The starting design is a 77-residue minibinder with four helices, set against the transcriptional regulator MraZ from Gammaproteobacteria.

Target sequence: MFRGATAINMDAKGRIAIPAKYRSRFHDACANQIVVTIDLFDPCLLLFPLPQWEQLETTLDTFSNTDPNQRRIKRMLLGHASEHEIDGNGRILLPPVLREYAHLEKEVLLAGQGKTFQIWNENNWHKKIEDDVAALGEGPLDTENLPDLAF

Starting binder sequence: SNADLIEELLAALSNGPDFDSAILSVVFLLFLGVVIGEDDDSEDARRLRRRYRELFDRDPDEFMRVAREVLEELRAQ

Folding the sequences together gives this model.
Amino acid sequence: MFRGATAINMDAKGRIAIPAKYRSRFHDACANQIVVTIDLFDPCLLLFPLPQWEQLETTLDTFSNTDPNQRRIKRMLLGHASEHEIDGNGRILLPPVLREYAHLEKEVLLAGQGKTFQIWNENNWHKKIEDDVAALGEGPLDTENLPDLAF
Amino acid sequence: SNADLIEELLAALSNGPDFDSAILSVVFLLFLGVVIGEDDDSEDARRLRRRYRELFDRDPDEFMRVAREVLEELRAQ
Repeated sequence: MFRGATAINMDAKGRIAIPAKYRSRFHDACANQIVVTIDLFDPCLLLFPLPQWEQLETTLDTFSNTDPNQRRIKRMLLGHASEHEIDGNGRILLPPVLREYAHLEKEVLLAGQGKTFQIWNENNWHKKIEDDVAALGEGPLDTENLPDLAF
Repeated sequence: SNADLIEELLAALSNGPDFDSAILSVVFLLFLGVVIGEDDDSEDARRLRRRYRELFDRDPDEFMRVAREVLEELRAQ
């Protein structure tokens, strides 16, 4: 499983190196084949070993072509998907459109998410953590109002 | 239906040892569509989206439990 956050650098061409501690896992789990796409909520990228991508893809194949919400989700995830092979030096080249979506600069953070990773602008990741901590300091969630469907 | 799809996805997530964050995000967006509607831009709708998002971000397990309850209440109507 992939956990924790690792600071890495992106070079001027848009290449990032997979941390050495994960390279044998990518080789063993997916023969170095991965897919990168956009996150649906945050300005970051999702990185999938190919088997995990294929599971998501199988799920998306069941979505209705007539439901606007299901079509939009399908378009966002599939339409931005980019296949890669991790090279002999442990690197991948991120397409410009994905780098622009996530606002990637030299300082990048690779955050493990169990079976997948997120790829963040490092400063944005730290700001997200700061905002999450501030939200906790505002008190517990009032769950009594969340199931209310009085519309 | 979207509610049936959400329940299928939630069941699939419960059978695995780890959550797939992408599938869980898909569940969240489908759920908002069921309970609020895509075109509802009212202040109440924006507040409810924010509260569900806060729950989802802080405690995904609790989000899934709440989502099951809400969908069950909708079916009972």

All structures and binding effects here are model predictions, with no experiment behind them.

Binder helix 2 lays Ala22, Val26, Leu29 and Leu30 on a hydrophobic surface formed by MraZ Leu40, Phe41, Phe48, Phe63 and Ile73. Helix 1 sits beside MraZ Gln70, while helix 3 reaches MraZ Phe41 and the C-terminal region.

Each round is compared with the reference, the best design so far, and its changes are kept only if it becomes the new reference. Residues belong to the binder unless marked as MraZ's.

## Round 1

The changes are p.Phe19Ala, p.Val35Ile, p.Glu54Tyr and p.Arg58Trp. Phe19 has no consistent partner, Val35 rests on MraZ Leu149, and Glu54 grazes MraZ Leu141. Arg58 lies along MraZ Ala135, Leu136 and Leu141, hydrogen-bonding to the first one's backbone. The modelled interface deteriorates sharply. No reliable placement emerges, so losing the arginine's grip is only one possible cause.

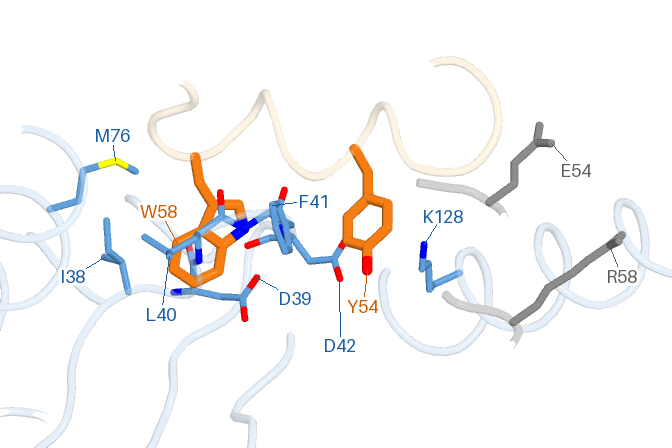
p.Arg58Trp and p.Glu54Tyr overlaid on the earlier pose near MraZ Phe41 and Lys128, with old side chains gray, new ones orange and target residues blue. Here and below, any dashes link polar atoms that lie close in one sampled model; the text counts only contacts that most of the models share.

## Round 2

This round pairs p.Gly33Ala with p.Glu38Gly. Gly33 brushes MraZ Asn69, while Glu38 hydrogen-bonds to that residue's backbone and forms a salt bridge with MraZ Arg72. The pair is computed to be strongly unfavorable. The binder's position becomes uncertain, perhaps because glycine removes a charged anchor and loosens the loop.

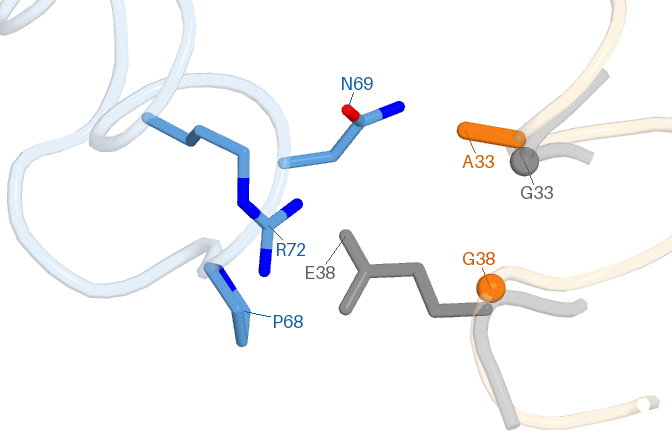
p.Glu38Gly and p.Gly33Ala overlaid on the earlier pose, by MraZ Asn69 and Arg72.

## Round 3

The single change p.Ser25Lys replaces a helix 2 serine lying against MraZ Phe41. It is predicted to stabilize the complex and enters the reference. Lysine's hydrocarbon stem covers MraZ Leu40 and Phe41, and its amine pairs with MraZ Asp39. It probably suits this spot because an acid borders the hydrophobic patch.

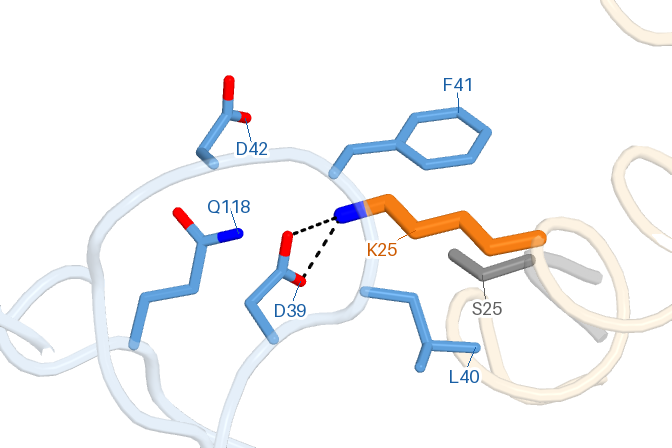
p.Ser25Lys with MraZ Asp39, Leu40 and Phe41.

## Round 4

With p.Asp20Glu, an acid just within reach of MraZ Phe48 and Thr116 is lengthened. The modelled interface deteriorates. Glu20 finds no lasting partner, though such faint lost contacts hardly explain the result.

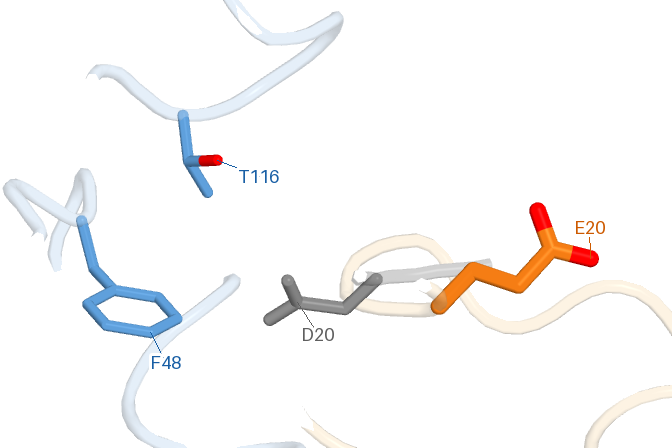
p.Asp20Glu with MraZ Phe48 and Thr116.

## Round 5

Here p.Asp18Glu, p.Leu48Met, p.Arg51Leu and p.Glu54Leu come together. Asp18 forms a salt bridge with MraZ Lys115, Leu48 meets MraZ Pro147, Arg51 hydrogen-bonds to the MraZ Asp142 backbone, and Glu54 skims MraZ Leu141. The set is predicted to destabilize the complex greatly. Without a dependable pose the cause is open, although extra leucines make helix 3 greasier and remove a hydrogen-bond donor.

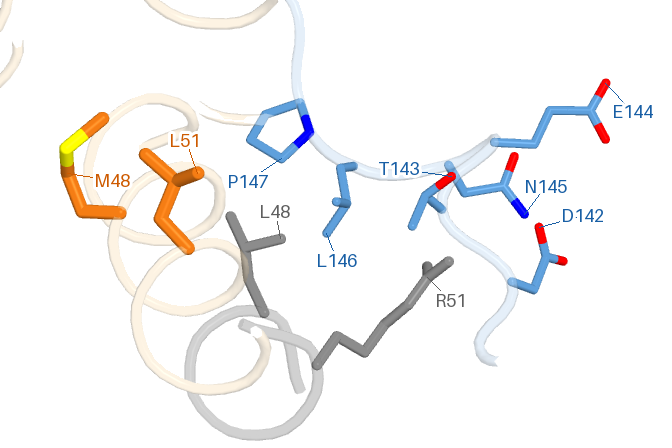
p.Arg51Leu and p.Leu48Met overlaid on the earlier pose, along MraZ Asp142 to Pro147.

## Round 6

In helix 1, p.Leu5Ala shortens a side chain nestled against MraZ Phe63 and Gln70. This is computed to be unfavorable. Alanine scarcely reaches either, and new contacts from Ser1, Asn2 and Leu9 apparently do not replace the leucine's fit.

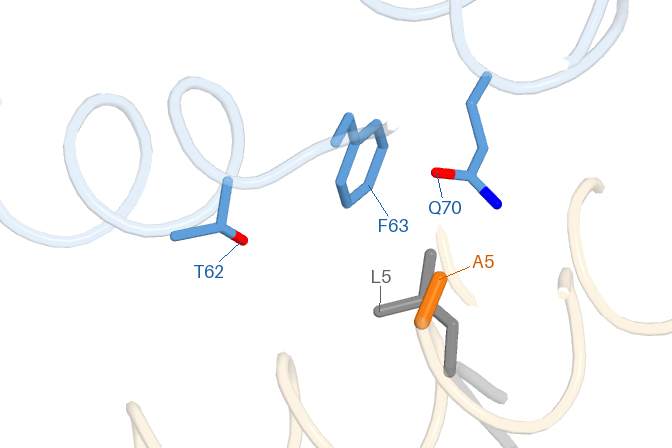
p.Leu5Ala with MraZ Phe63 and Gln70.

## Round 7

The variant carries p.Leu48Val, p.Arg53Ile, p.Phe56Thr and p.Glu73Arg. Leu48 contacts MraZ Pro147, Arg53 and Phe56 both lean on MraZ Phe41, and Glu73 grazes MraZ Pro147 and Leu149. A severe deterioration of the modelled interface follows, with no trustworthy pose. Stripping two partners from MraZ Phe41 may contribute, as may placing three β-branched residues in one helix.

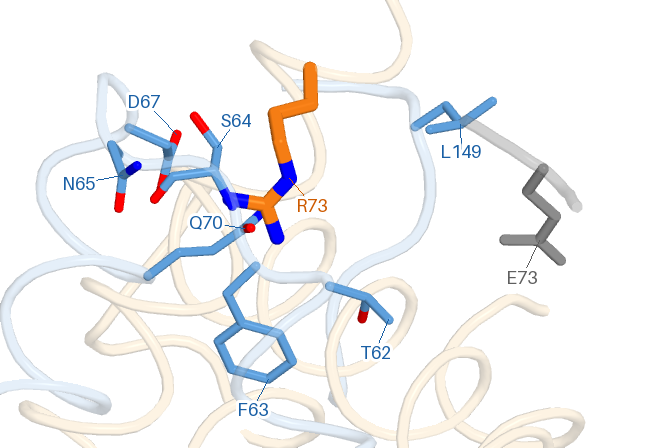
p.Glu73Arg overlaid on the earlier pose, with MraZ Phe63, Gln70 and Leu149 among the residues drawn.

## Round 8

The change p.Leu74Gln puts a polar group where helix 4 touches MraZ Leu149. It is computed to be roughly neutral, and the reference stands. Gln74 loses the contact, suggesting that it contributes little in this design.

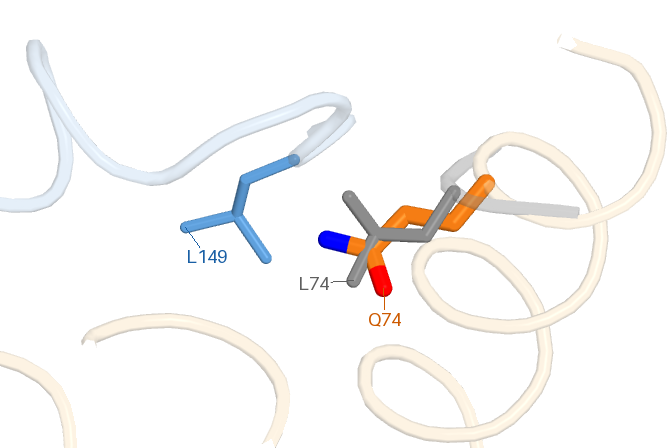
p.Leu74Gln with MraZ Leu149.

## Round 9

Next, p.Leu5Phe enlarges the residue facing MraZ Phe63 and Gln70. The change is predicted to destabilize the complex. The ring keeps both partners, but Lys25 loses MraZ Leu40 while Arg51 gains MraZ Leu146. Since alanine also falls short, this site seems to depend on leucine's size and shape.

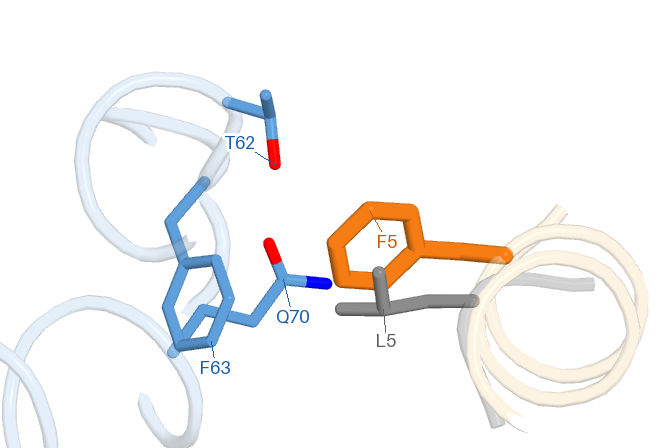
p.Leu5Phe with MraZ Thr62, Phe63 and Gln70.

## Round 10

The changes p.Ala22Val and p.Leu48Arg alter residues resting on MraZ Phe48 and Pro147, respectively. The modelled interface improves, and both join the reference. Val22 now reaches MraZ Leu46 and Leu56 as well as Phe48, while Arg48 lies on MraZ Leu149. Fuller occupation of a hydrophobic pocket is a plausible reason, though neither change is tested alone.

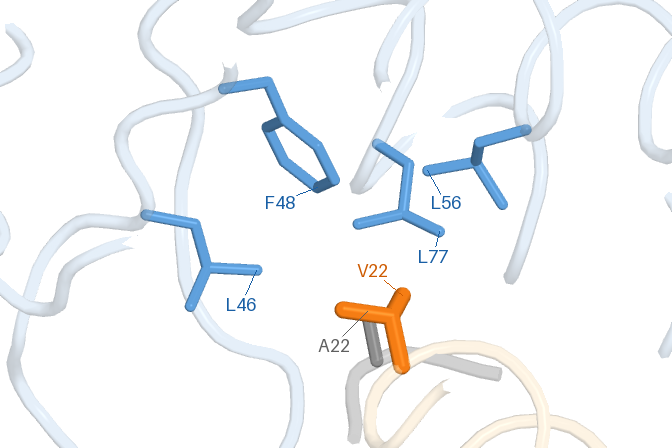
p.Ala22Val among MraZ Leu46, Phe48 and Leu56.

## Round 11

This variant combines p.Asp18Glu, p.Arg48Gln, p.Arg51Glu and p.Glu54Ala. The old residues contact MraZ Lys115, Leu149, the Asp142 backbone and, faintly, Leu141, in that order. The modelled interface is about as good as before, so nothing is kept. Glu18 loses the salt bridge, Gln48 meets MraZ Pro147, and Glu51 hydrogen-bonds to MraZ Asn145. Gains and losses may cancel.

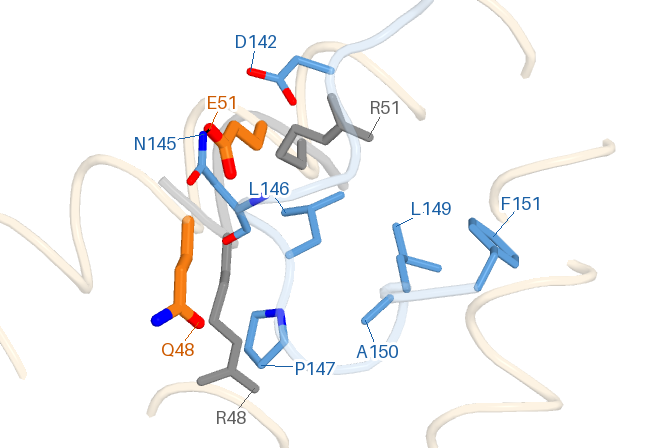
p.Arg51Glu and p.Arg48Gln near MraZ Asn145, Leu146 and Pro147.

## Round 12

Ser21 has no regular partner and Glu54 only brushes MraZ Leu141 when p.Ser21Pro and p.Glu54Ala are made. Predicted stability is essentially unchanged, as is the reference. Pro21 grazes MraZ Gln113 and Ala54 makes no steady contact, consistent with both positions being peripheral.

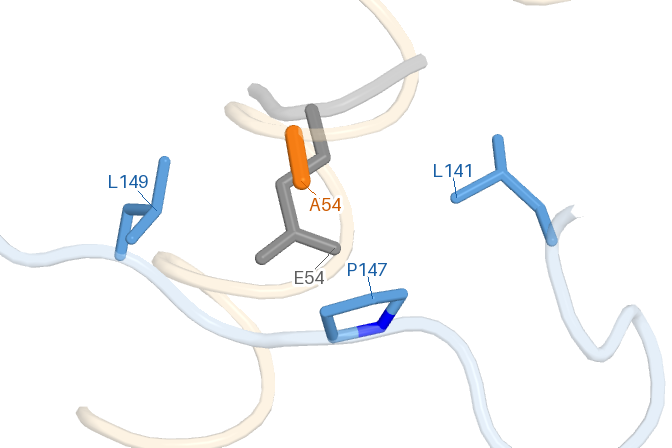
p.Glu54Ala near MraZ Leu141.

## Round 13

The set is p.Leu5Phe, p.Phe28Leu, p.Arg53Val and p.Leu55Met. Leu5 adjoins MraZ Phe63 and Gln70, and Leu55 adjoins MraZ Leu141 and Thr143. Phe28 and Arg53 flank MraZ Phe41, the arginine also pairing with MraZ Asp42. The combination is computed to be highly unfavorable and yields no convincing pose. Phe5 is unfavorable even alone, and thinner coverage of MraZ Phe41 may compound it.

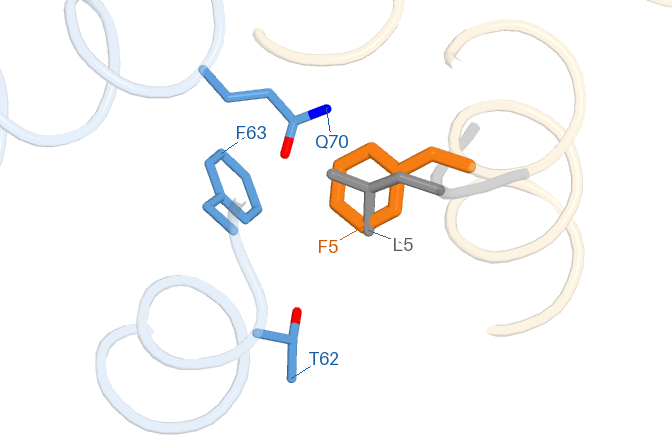
p.Leu5Phe beside MraZ Phe63 and Gln70.

## Round 14

This round introduces p.Asn2Ala, p.Leu30Phe, p.Arg48His and p.Gln77Glu. Asn2 hydrogen-bonds to MraZ Asp67 and Gln70, Leu30 sits on MraZ Asn69 and Ile73, Arg48 meets MraZ Leu149, and Gln77 skims MraZ Phe151. Together they are predicted to destabilize the complex. The binder shifts, and of the new residues only Phe30 holds steady contacts. It takes up MraZ Phe63, possibly displacing Leu5 and Val26, which both lose that partner.

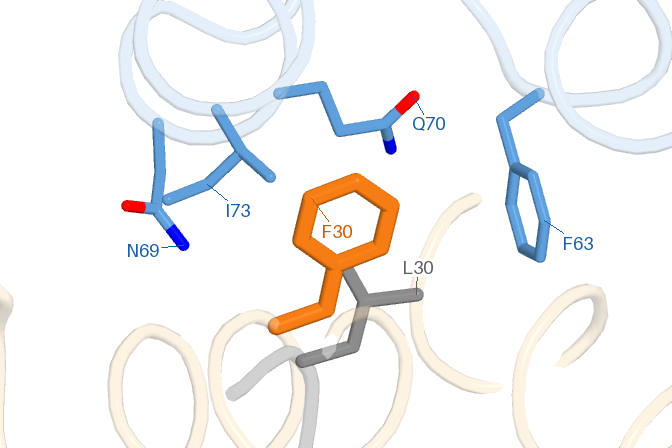
p.Leu30Phe with MraZ Phe63, Gln70 and Ile73.

## Round 15

With p.Leu5Glu and p.Arg51Val, the residues replaced are those on MraZ Phe63 and Gln70 and on the MraZ Asp142 backbone. The modelled interface deteriorates. Val51 finds MraZ Leu146, but Glu5 sits near the like charge of MraZ Asp67, and Asn2 loses its hydrogen bonds. Repulsion in place of hydrophobic contact is a likely contributor.

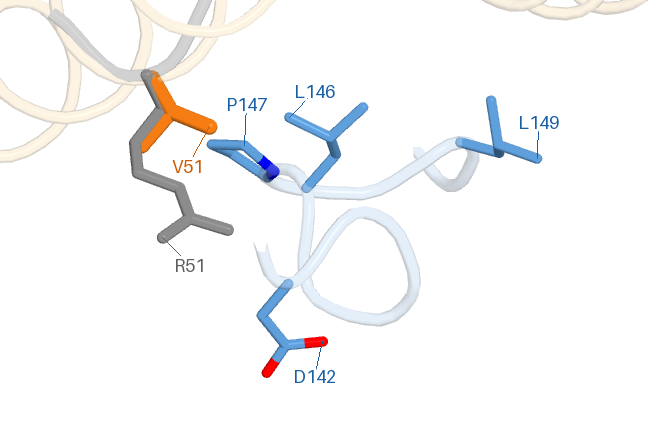
p.Arg51Val near MraZ Asp142 and Leu146.

## Round 16

The changes are p.Asn2Ser, p.Glu8Arg, p.Val26Ile and p.Glu73Arg. Asn2 bonds to MraZ Asp67 and Gln70, Val26 lies on MraZ Phe63 and Ile73, and neither glutamate has a stable partner. The set is computed to be favorable and becomes the reference. Ser2 preserves the hydrogen bonds, Arg8 grazes MraZ Thr62, and Arg73 rests on MraZ Phe151. Ile26 extends to MraZ Leu77, plausibly filling spare hydrophobic space, though the credit cannot be divided.

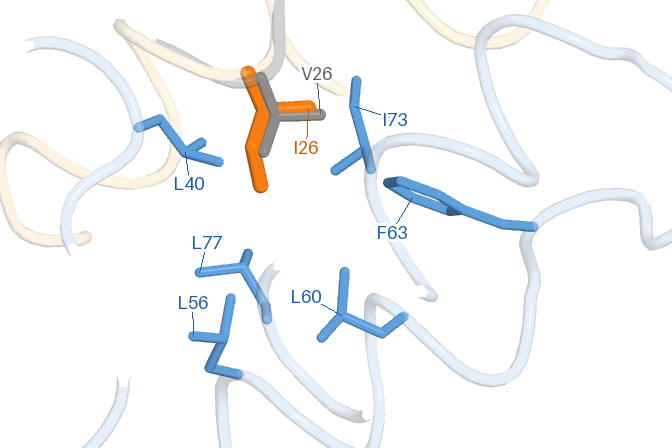
p.Val26Ile among MraZ Phe63, Ile73 and Leu77.

## Round 17

Here the changes are p.Ser1Asn, p.Leu5Ile, p.Lys25Met and p.Arg48Met. Ser1 brushes MraZ Gln70, Leu5 meets MraZ Phe63 and Gln70, Lys25 spans MraZ Asp39, Leu40 and Phe41, and Arg48 now lacks a steady partner. A large destabilization of the complex is predicted. Met48 reaches MraZ Pro147, but Met25 keeps only the hydrophobic contacts, Ile5 loses MraZ Phe63, and Ser2 loses its hydrogen bonds. Weakening both helix 1 and the salt bridge probably accounts for this.

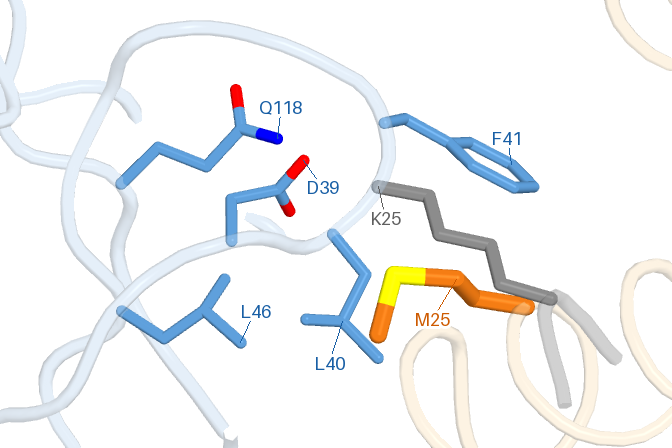
p.Lys25Met with MraZ Asp39, Leu40 and Phe41.

## Round 18

This round makes p.Leu5Trp, p.Asp18Gln, p.Ile23Thr and p.Arg53Val. Leu5 occupies its site by MraZ Phe63, and Arg53 lies on MraZ Phe41. Asp18 lightly touches MraZ Lys115, as Ile23 does MraZ Leu56 and Thr59. The modelled interface deteriorates badly, leaving no credible pose. Tryptophan may be too bulky, and the loss of Arg53 is again a suspect.

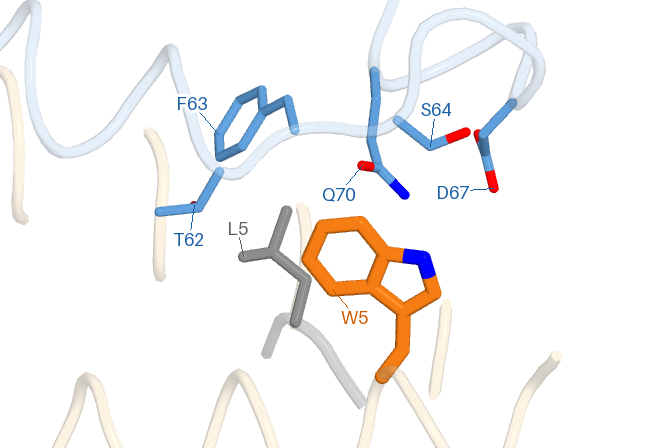
p.Leu5Trp with MraZ Phe63, Asp67 and Gln70.

## Round 19

The variant carries p.Ser1Gly, p.Phe28His, p.Arg48Lys and p.Phe56His. Ser1 grazes MraZ Gln70, both phenylalanines contact MraZ Phe41, and Arg48 has no consistent partner. The set is predicted to stabilize the complex and is adopted. Both histidines keep a ring against MraZ Phe41, and Lys48 settles on MraZ Leu149 and Ala150. Helix 4 gains contacts with MraZ Thr143 and Leu146, so a better-seated target C-terminus may be the reason.

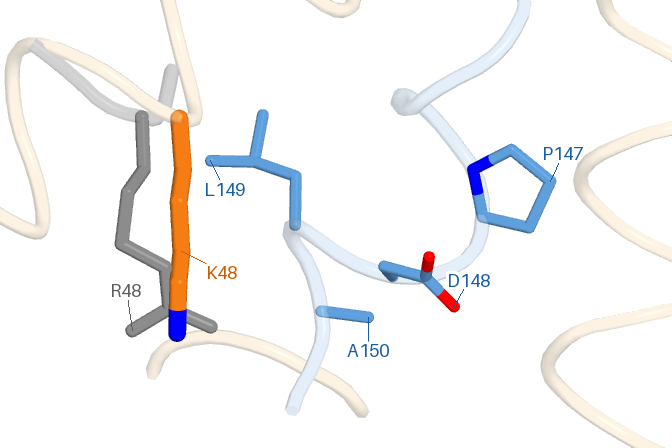
p.Arg48Lys near MraZ Pro147 to Ala150.

## What the predictions favor

The best design combines rounds 3, 10, 16 and 19. Its interface is modelled with confidence and is predicted to be far better than the starting one.

Final binder sequence: GSADLIERLLAALSNGPDFDSVILKIVHLLFLGVVIGEDDDSEDARRKRRRYRELHDRDPDEFMRVAREVLERLRAQ

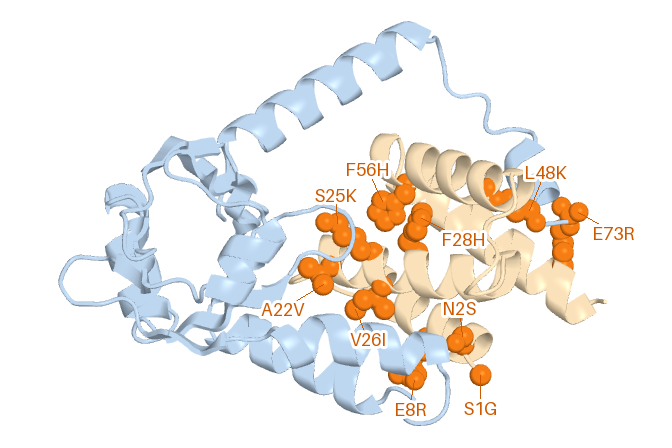
The final complex, with MraZ pale blue, the binder pale orange and side chains that differ from the start as orange spheres.

The predictions favor an aliphatic core on helix 2: Val22 against MraZ Leu46, Phe48 and Leu56, with Ile26, Leu29 and Leu30 around MraZ Ile73. Two positions have support from single changes. Position 25 favors lysine, which offers both hydrophobic contact and a charge for MraZ Asp39. Position 5 favors leucine against MraZ Phe63, over either alanine or phenylalanine.

The remaining evidence comes mostly from grouped changes. It favors a small hydrogen-bonding residue at position 2 for MraZ Asp67 and Gln70, Glu38 for MraZ Arg72, and rings at 28 and 56 alongside Arg53 around MraZ Phe41. Helices 3 and 4 hold the MraZ C-terminal region with more latitude, tolerating substitutions at 48, 51, 54 and 74.

The predictions argue against an acid near MraZ Asp67, bulky rings at 5 or 30, lengthening Asp20, and giving up the charges of Lys25 or Glu38. Every variant that replaces Arg53 with a β-branched residue also fares far worse, although always in company with other changes.